# Mutations in a minibinder against a Sar isomerase-domain protein

The target is a glucosamine/galactosamine-6-phosphate isomerase domain-containing protein from Sar.

Target sequence: MKESNLPIDDNGLPVFDLALIGVGDDGHIGSLYPNREEVLEETKWVLPVDMKSPPSITLSLPVMKNSKKIVVAACGVSDKYPQGKSEGMRRAIVAAEETLQTFPAVGLRDVATWVMDKAAASKLGEEYN

Starting binder sequence: GNYYDVEMIVIKGGRVEEYVSYSNSLESMAELLRRVLERMFRDSNVEIEAEVHGDSVEVTIFKDGIPVFSQDLDFDDLNQ

A model of the two together, with the target as the first chain:
Amino acid sequence: MKESNLPIDDNGLPVFDLALIGVGDDGHIGSLYPNREEVLEETKWVLPVDMKSPPSITLSLPVMKNSKKIVVAACGVSDKYPQGKSEGMRRAIVAAEETLQTFPAVGLRDVATWVMDKAAASKLGEEYN
Amino acid sequence: GNYYDVEMIVIKGGRVEEYVSYSNSLESMAELLRRVLERMFRDSNVEIEAEVHGDSVEVTIFKDGIPVFSQDLDFDDLNQ
């Protein structure tokens, strides 16, 4: 709906139709990096992230998770790194020990649709092959 | 058949929803993303494009010919 207003839920968070998210090797999503306070934000919609010059801006995790559809795409096919994303996807999708502080992508584990190549999926376990 | 060229997968809810026999390329990832999004938005009367630009895929969603969403996904090792 082109001219529709942005819906706001009962908790004051915007409801986007789609969040399309990439995941970094350290588990960051957007600019929500491990071992930082930004990934723990529960109420603000956007956050400044002072890790680069100039600083970046990111959606908060609650806003990402509040979206109607959440897609994470990961592709690491390279002769140099043929399974370069495989450990990251294992940590994001199946590793029980990871937390928002150690690997922020786990925050999307149960809500996202994960689209990836075979190499990125290679460490997820036999049921995924 | 014993020759399964599964190069991409789609996972939701802790299970594989789809195995795909595309070539392993950004063009194939773009097409898979387009198909997944088309399925997700099947009731919304939208057109979805996914186009490879260098090491990224630009996803654009149109409603009534007007772009209402556009985002680049970067797939190189330096920009995850």
């Amino acid at each position: 709906m082109k001219e529709s207003n942005l819906p706001i839920d009962d908790n004051g968070l915007p409801v986007f139709d789609l969040a399309l998210i990439g995941v970094g090797d350290d588990g960051h999503i957007g600019s929500l990096y491990p071992n930082r306070e930004e990934v723990l934000e529960e109420t603000k919609w956007v956050l400044p992230v002072d890790m680069k010059s100039p600083p970046s801006i990111t959606l908060s995790l609650p806003v990402m998770k509040n979206s109607k559809k959440i897609v994470v795409a990961a592709c690491g096919v390279s002769d140099k790194y043929p399974q370069g994303k495989s450990e990251g996807m294992r940590r994001a999708i199946v590793a029980a020990e990871e937390t928002l502080q150690t690997f922020p992508a786990v925050g999307l584990r149960d809500v996202a649709t994960w689209v990836m190549d075979k190499a990125a999926a290679s460490k997820l376990g036999e049921e995924y092959n | 058949g014993n020759y399964y060229d599964v190069e991409m997968i789609v996972i939701k809810g802790g299970r594989v929803e789809e195995y795909v026999s595309y070539s392993n390329s950004l063009e194939s990832m773009a097409e898979l993303l387009r198909r997944v999004l088309e399925r997700m938005f099947r009731d919304s009367n939208v057109e979805i494009e996914a186009e490879v630009h260098g090491d990224s895929v630009e996803v654009t969603i149109f409603k009534d010919g007007i772009p209402v969403f556009s985002q680049d996904l970067d797939f190189d090792d330096l920009n995850q």

All structures and outcomes described here are computational predictions, not measurements.

## Step 1: I11→M, Y19→H, K63→R, Q80→I

In the binder, I11 pairs its backbone with target W114 and touches target Y128, Y19 rests on target N129, and K63 and Q80 make little or no contact. Modelled against the target, the variant shows a large loss in affinity. M11 adds target M116 and L124, while H19 only grazes N129. These contacts do not explain so large a loss.

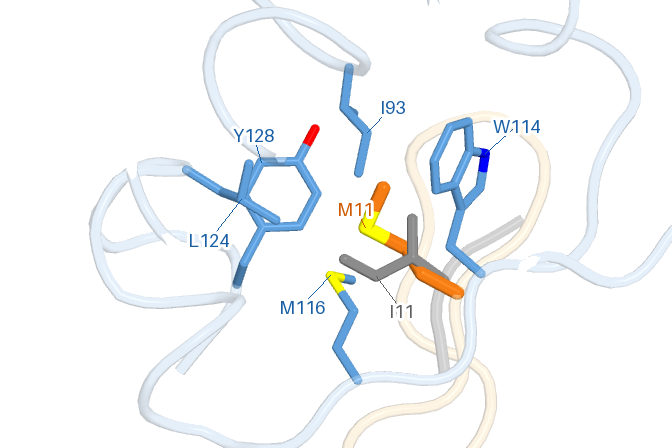
I11→M beside target W114, M116, L124 and Y128, with the old side chain gray, the new one orange and target residues blue. Dashes in these pictures mark polar contacts in a single prediction; the description keeps to bonds found in a majority of the models.

## Step 2: V10→S, I11→L, R15→Q, E17→F

V10 and I11, on the binder's first strand, meet target V115 and Y128. On its second strand, R15 brushes Y128 and E17 is free. In predicted binding, this is a step backward from the incumbent, the best design so far. The pose shifts, S10 loses V115, and backbone pairing with the target passes to Q15 and F17. The original strand pairing probably fits better.

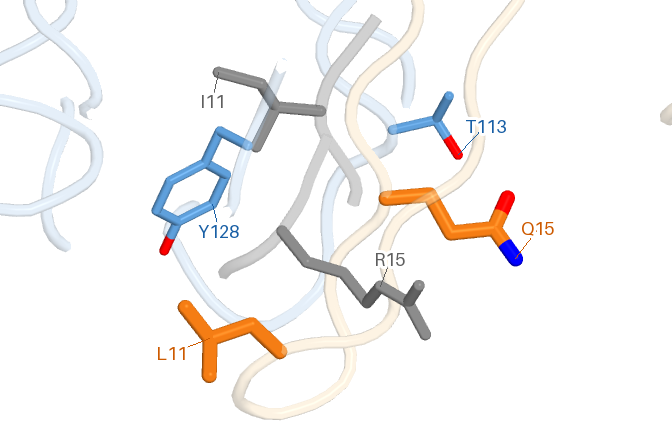
I11→L and R15→Q near target T113 and Y128, with the old binder laid onto the new pose.

## Step 3: E7→K, Y19→I, L33→F, Q71→R

Binder E7 pairs with the backbone of target K118, Y19 touches target N129, L33 meets target A73 and V115, and Q71 hydrogen-bonds to target L20. The variant shows much poorer predicted binding and cannot be placed reliably. Repulsion from K118 or crowding by phenylalanine could contribute, but neither is isolated.

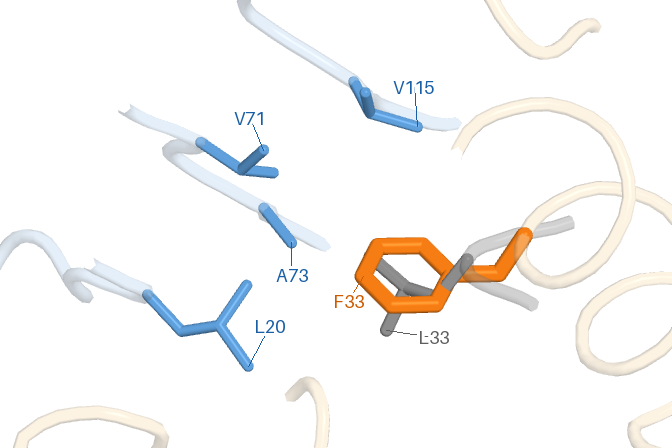
L33→F among target L20, V71, A73 and V115.

## Step 4: E18→R, S25→R

Neither E18, on the binder's second strand, nor S25, on its helix, holds a steady contact. With both arginines in place, predicted binding is stronger than for the incumbent, and both are carried forward. R18 hydrogen-bonds to the backbone of target Y128 and N129, while R25 lies against target C75 and G76 and forms a salt bridge with target D117. Their length and hydrogen-bond donors seem to bring new polar partners within reach, though the credit cannot be divided.

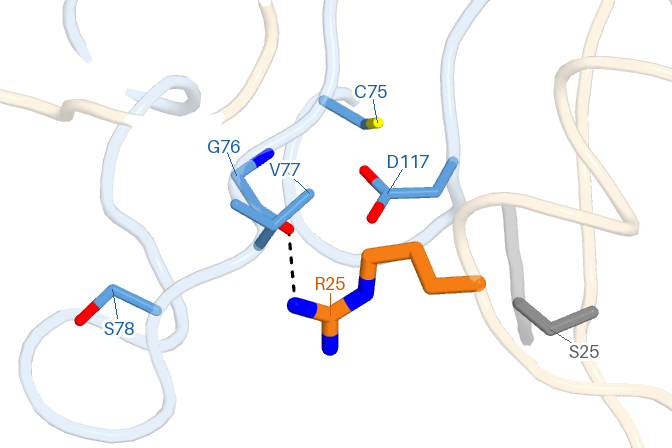
S25→R beside target C75, G76 and D117.

## Step 5: Q71→R

Q71, on the binder's fifth strand, lies against target L20 and hydrogen-bonds to its backbone. Alone, this mutation brings a computed gain in affinity and is retained. Arginine makes the same contacts, so the reason is unclear. The losses in step 3 evidently involve the other mutations made there.

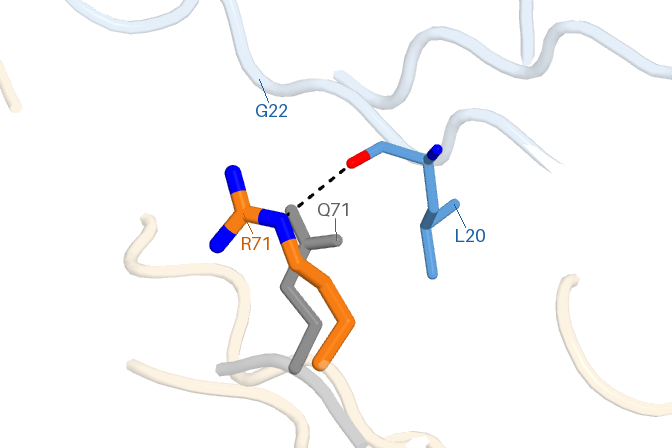
Q71→R beside target L20 and G22.

## Step 6: M8→Q, R25→E, L37→R, F41→E

Binder M8 touches target M116 and D117, and R25 now bonds to the backbone of target G76. On the helix, L37 and F41 cover target L18, with F41 also meeting target D17 and K69. In predicted binding, the variant falls far behind the incumbent, and no dependable pose emerges. Charges over L18 probably bury poorly, and glutamate cannot donate the hydrogen bond that R25 supplies.

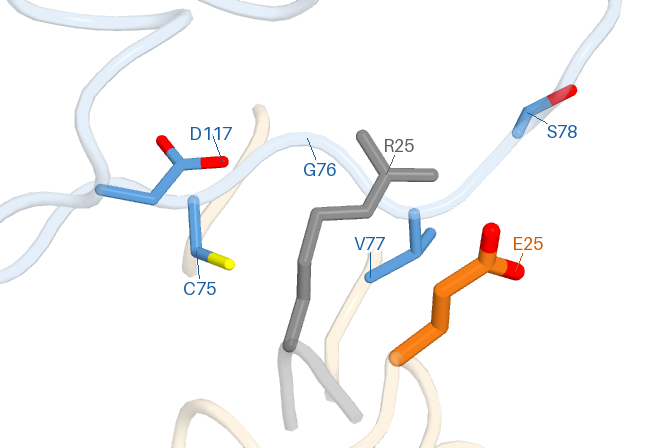
R25→E near target C75, G76 and D117, with the variant laid onto the earlier design's pose.

## Step 7: R25→Q, F41→D

These mutations replace the binder's hydrogen-bond donor to target G76 and its aromatic ring against target D17, L18 and K69. The variant shows poorer predicted binding. Q25 bonds to target D117, and D41 forms a salt bridge with K69 but leaves L18. The new polar contacts apparently fail to repay those given up.

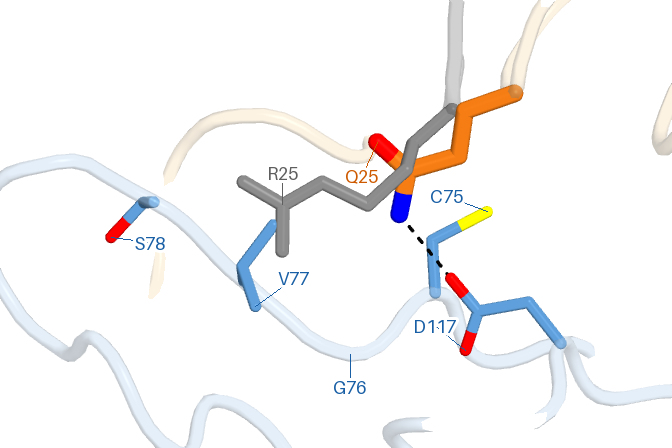
R25→Q beside target C75, G76 and D117.

## Step 8: I9→V, L32→V, S70→L, L78→D

Binder I9 pairs with the backbone of target M116 and touches target A121, L32 meets target V115, and S70 and L78 have no steady partner. With all four mutations, modelled binding is stronger, and the variant becomes the incumbent. Both valines preserve their contacts, L70 stays free, and D78 forms a salt bridge with target K80. That bridge is a plausible source of the gain, but it is not tested alone.

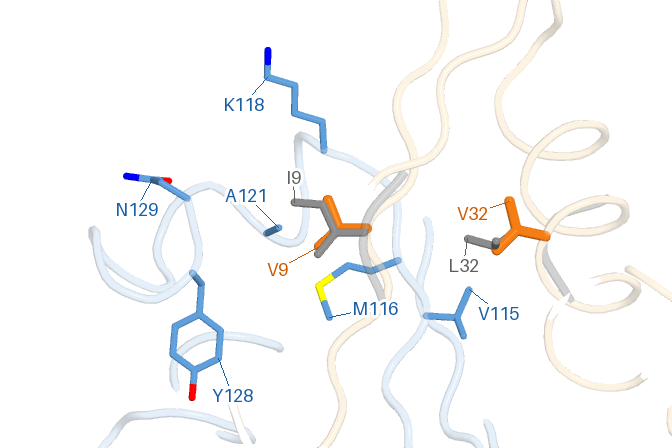
I9→V and L32→V near target V115, M116 and A121.

## Step 9: V16→K

V16, on the binder's second strand, rests against target Y128. The variant incurs a large loss in predicted affinity. K16 reaches target N129 and bonds to the backbone of Y128, while binder R18 loses its own bond there. The neighbouring cations may compete, and a compact nonpolar group may suit the tyrosine better.

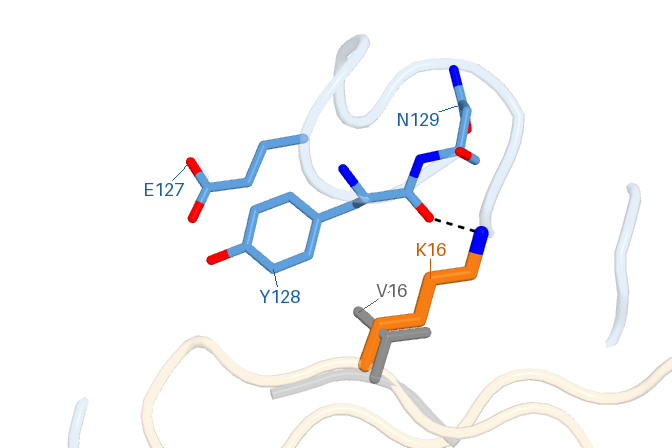
V16→K beside target E127, Y128 and N129.

## Step 10: L33→M, L37→E, L73→V, D77→G

The three binder leucines cover target V115, L18, and L20 with I21, respectively. Binder D77 hydrogen-bonds to target S78 and touches target Y81. In computed binding, this is a long step backward, and the binder's placement becomes uncertain. Putting a charge beside L18 and removing the aspartate's bonds are both plausible causes.

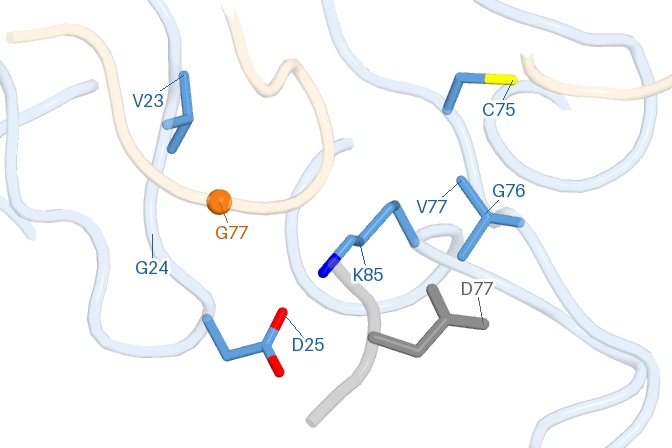
D77→G near target D25, V77 and K85, with the variant laid onto the earlier design's pose.

## Step 11: L37→P, F75→L

L37 in the binder's helix touches target L18, and F75 in a binder loop spans target A73, A74 and C75. The variant shows far poorer predicted binding. P37 loses its contact, and L75 retains only C75. Proline probably disturbs the helix, while leucine covers less surface than the ring.

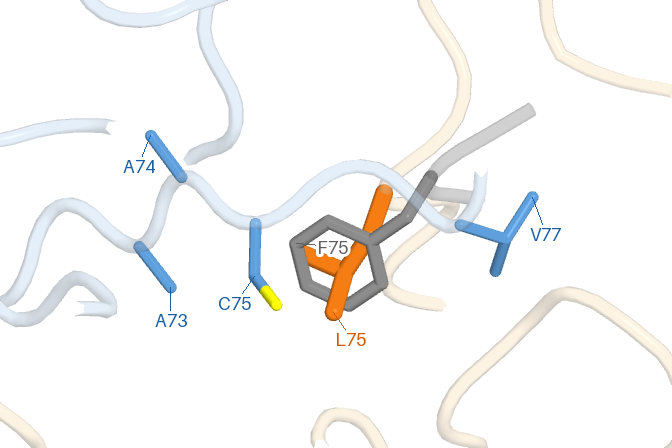
F75→L beside target A73, A74 and C75.

## Step 12: M8→F, R25→Q, D55→S, D77→S

Binder M8 meets target M116 and D117. The others hold a target loop: R25 now bonds to G76 and S78 and pairs with D79, D55 touches V77, and D77 bonds to S78. With these mutations, predicted binding is weaker than for the incumbent. F8 keeps its partners, but Q25 turns to D117 and the serines make little or no contact. A looser hold on the loop is the likely cost.

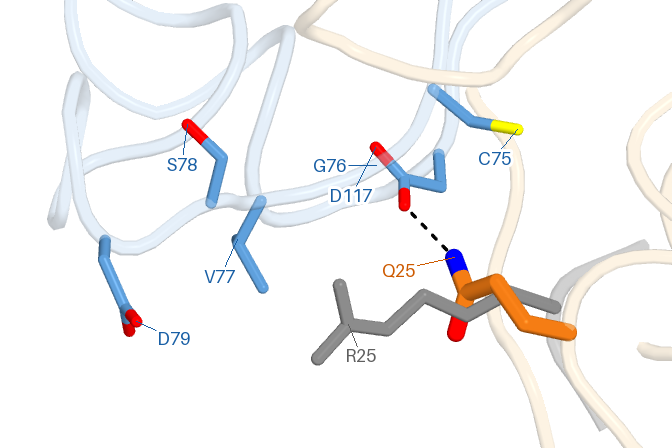
R25→Q beside target G76, S78, D79 and D117.

## Step 13: K12→L, R18→E

Binder K12 lies against target T113, while R18 bonds to the backbone of target Y128 and touches target N129. The modelled result is a loss in affinity. L12 keeps its contact, but E18 only skims target K118 and N129. The missing hydrogen-bond donor probably matters, in keeping with step 4.

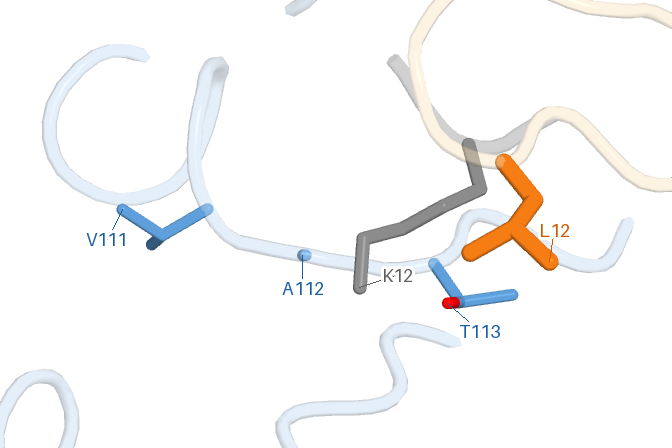
K12→L beside target V111, A112 and T113.

## Step 14: M29→L, I61→K

M29 on the binder's helix contacts target A73, A74 and V115, and I61 on its fourth strand grazes target L18. In predicted binding, the pair is a step back from the incumbent. K61 gains a salt bridge with target D17, but L29 makes only faint contacts. Branched leucine may fit this surface less well than flexible methionine.

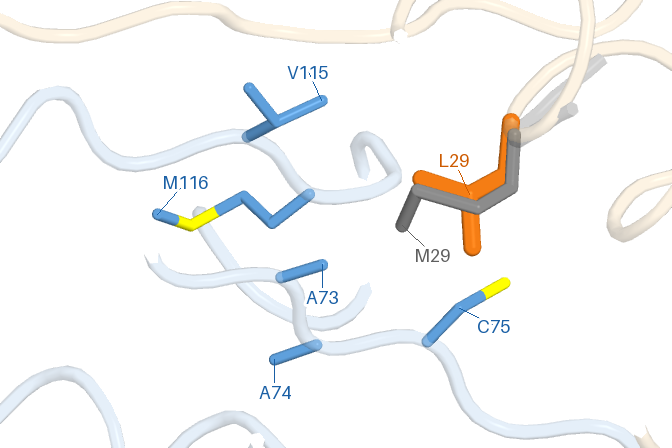
M29→L beside target A73, A74, C75 and V115.

## Step 15: V10→I, V16→T, R18→M, M40→K

Binder V10 touches target V115, V16 and R18 engage target Y128, and M40 lies across target K69, V71 and T113. The variant shows much poorer computed binding. I10 keeps V115, T16 nearly loses Y128, and M18 has no steady partner. K40 adds a hydrogen bond to T113 but brings positive charge near K69. Both that charge and the reduced contact with Y128 may contribute.

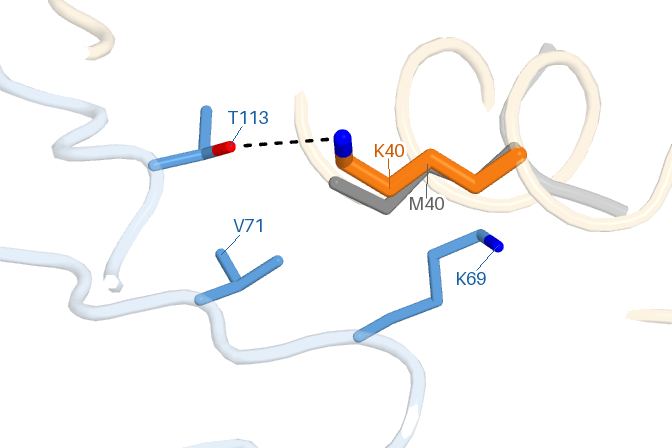
M40→K beside target K69, V71 and T113.

## Step 16: V36→A

V36, in the binder's helix, only lightly contacts target T113 and V115. With alanine in place, predicted binding is far weaker than for the incumbent. A36 reaches neither residue. So little lost contact hardly explains the result, but valine may also support the binder's own core.

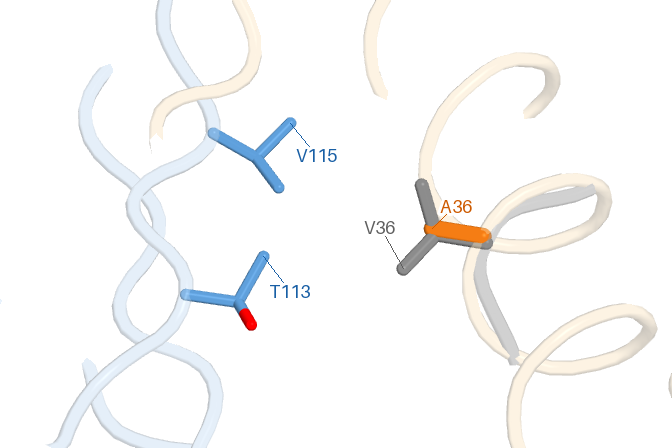
V36→A near target T113 and V115.

## Step 17: L73→A

L73, on the binder's fifth strand, covers target L20 and I21. This mutation produces a large loss in predicted affinity. A73 on the binder retains only L20, and binder F69 loses its contact with that residue. Shortening the side chain probably leaves a gap in the hydrophobic cluster.

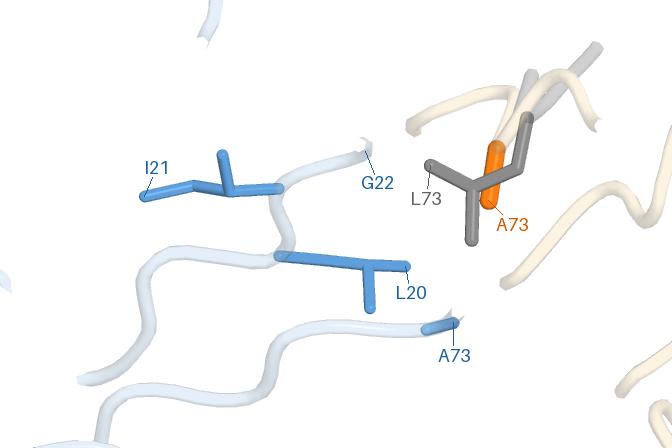
L73→A beside target L20 and I21.

## Step 18: V59→F

V59, on the binder's fourth strand, also rests on target L20. In modelled binding, the variant is a major step backward. F59 still touches L20, but binder F69 loses that contact and L73 loses target I21. The ring seems too bulky, displacing its neighbours.

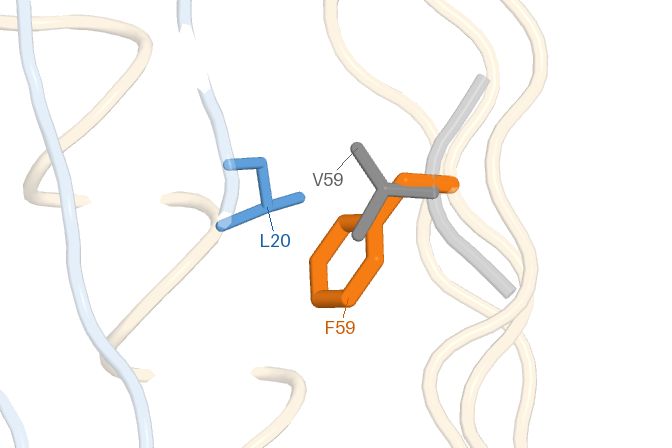
V59→F beside target L20.

## Step 19: R18→Y, L73→R

Binder R18 bonds to the backbone of target Y128, and L73 covers target L20 and I21. The variant shows far poorer predicted binding, with a shifted pose. Y18 preserves the hydrogen bond, whereas R73 leaves the hydrophobic patch and approaches the like charge of target K52. Given step 17, losing the leucine is the likelier cause.

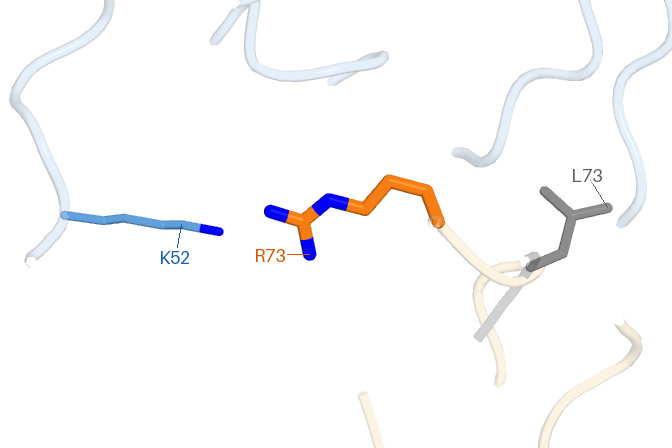
L73→R near target K52, with the old binder laid onto the new pose.

## The final design

The best design is the incumbent from step 8, carrying I9→V, E18→R, S25→R, L32→V, S70→L, Q71→R and L78→D. Its interface is modelled with confidence, and its predicted binding is far stronger than that of the starting binder.

Final binder sequence: GNYYDVEMVVIKGGRVERYVSYSNRLESMAEVLRRVLERMFRDSNVEIEAEVHGDSVEVTIFKDGIPVFLRDLDFDDDNQ

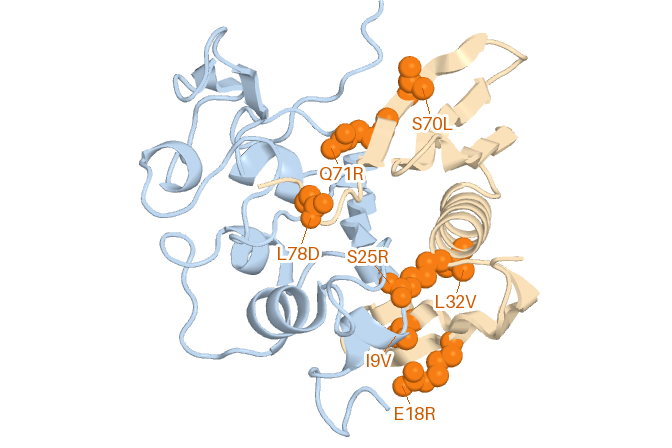
The final complex, with the target pale blue, the binder pale orange and side chains that differ from the start as orange spheres.

## What the target asks of a binder

The predictions favor a binder strand, here positions 7 to 11, that pairs with the backbone of target W114, M116 and K118, alongside closely fitted nonpolar side chains. Binder V59, F69 and L73 surround target L20, while L37 and F41 cover target L18. Binder V10, M29, V32 and L33 meet target V115, F75 spans target A73 to C75, and V16 rests on target Y128. Size appears critical, since shrinking binder position 36 or 73, or enlarging 59, is each enough to lower predicted affinity sharply.

Around this core, the predictions favor arginines at binder positions 18, 25 and 71, where they hydrogen-bond to the target backbone, and aspartates at 77 and 78, facing target S78 and K80. Only R71 among these is supported by a single mutation. The predictions disfavor lysine at binder position 16 and, on the evidence of combined mutations, proline in the helix, a displaced strand pairing, and charges at 37, 40, 41 or 73, even where the charge gains a salt bridge or hydrogen bond.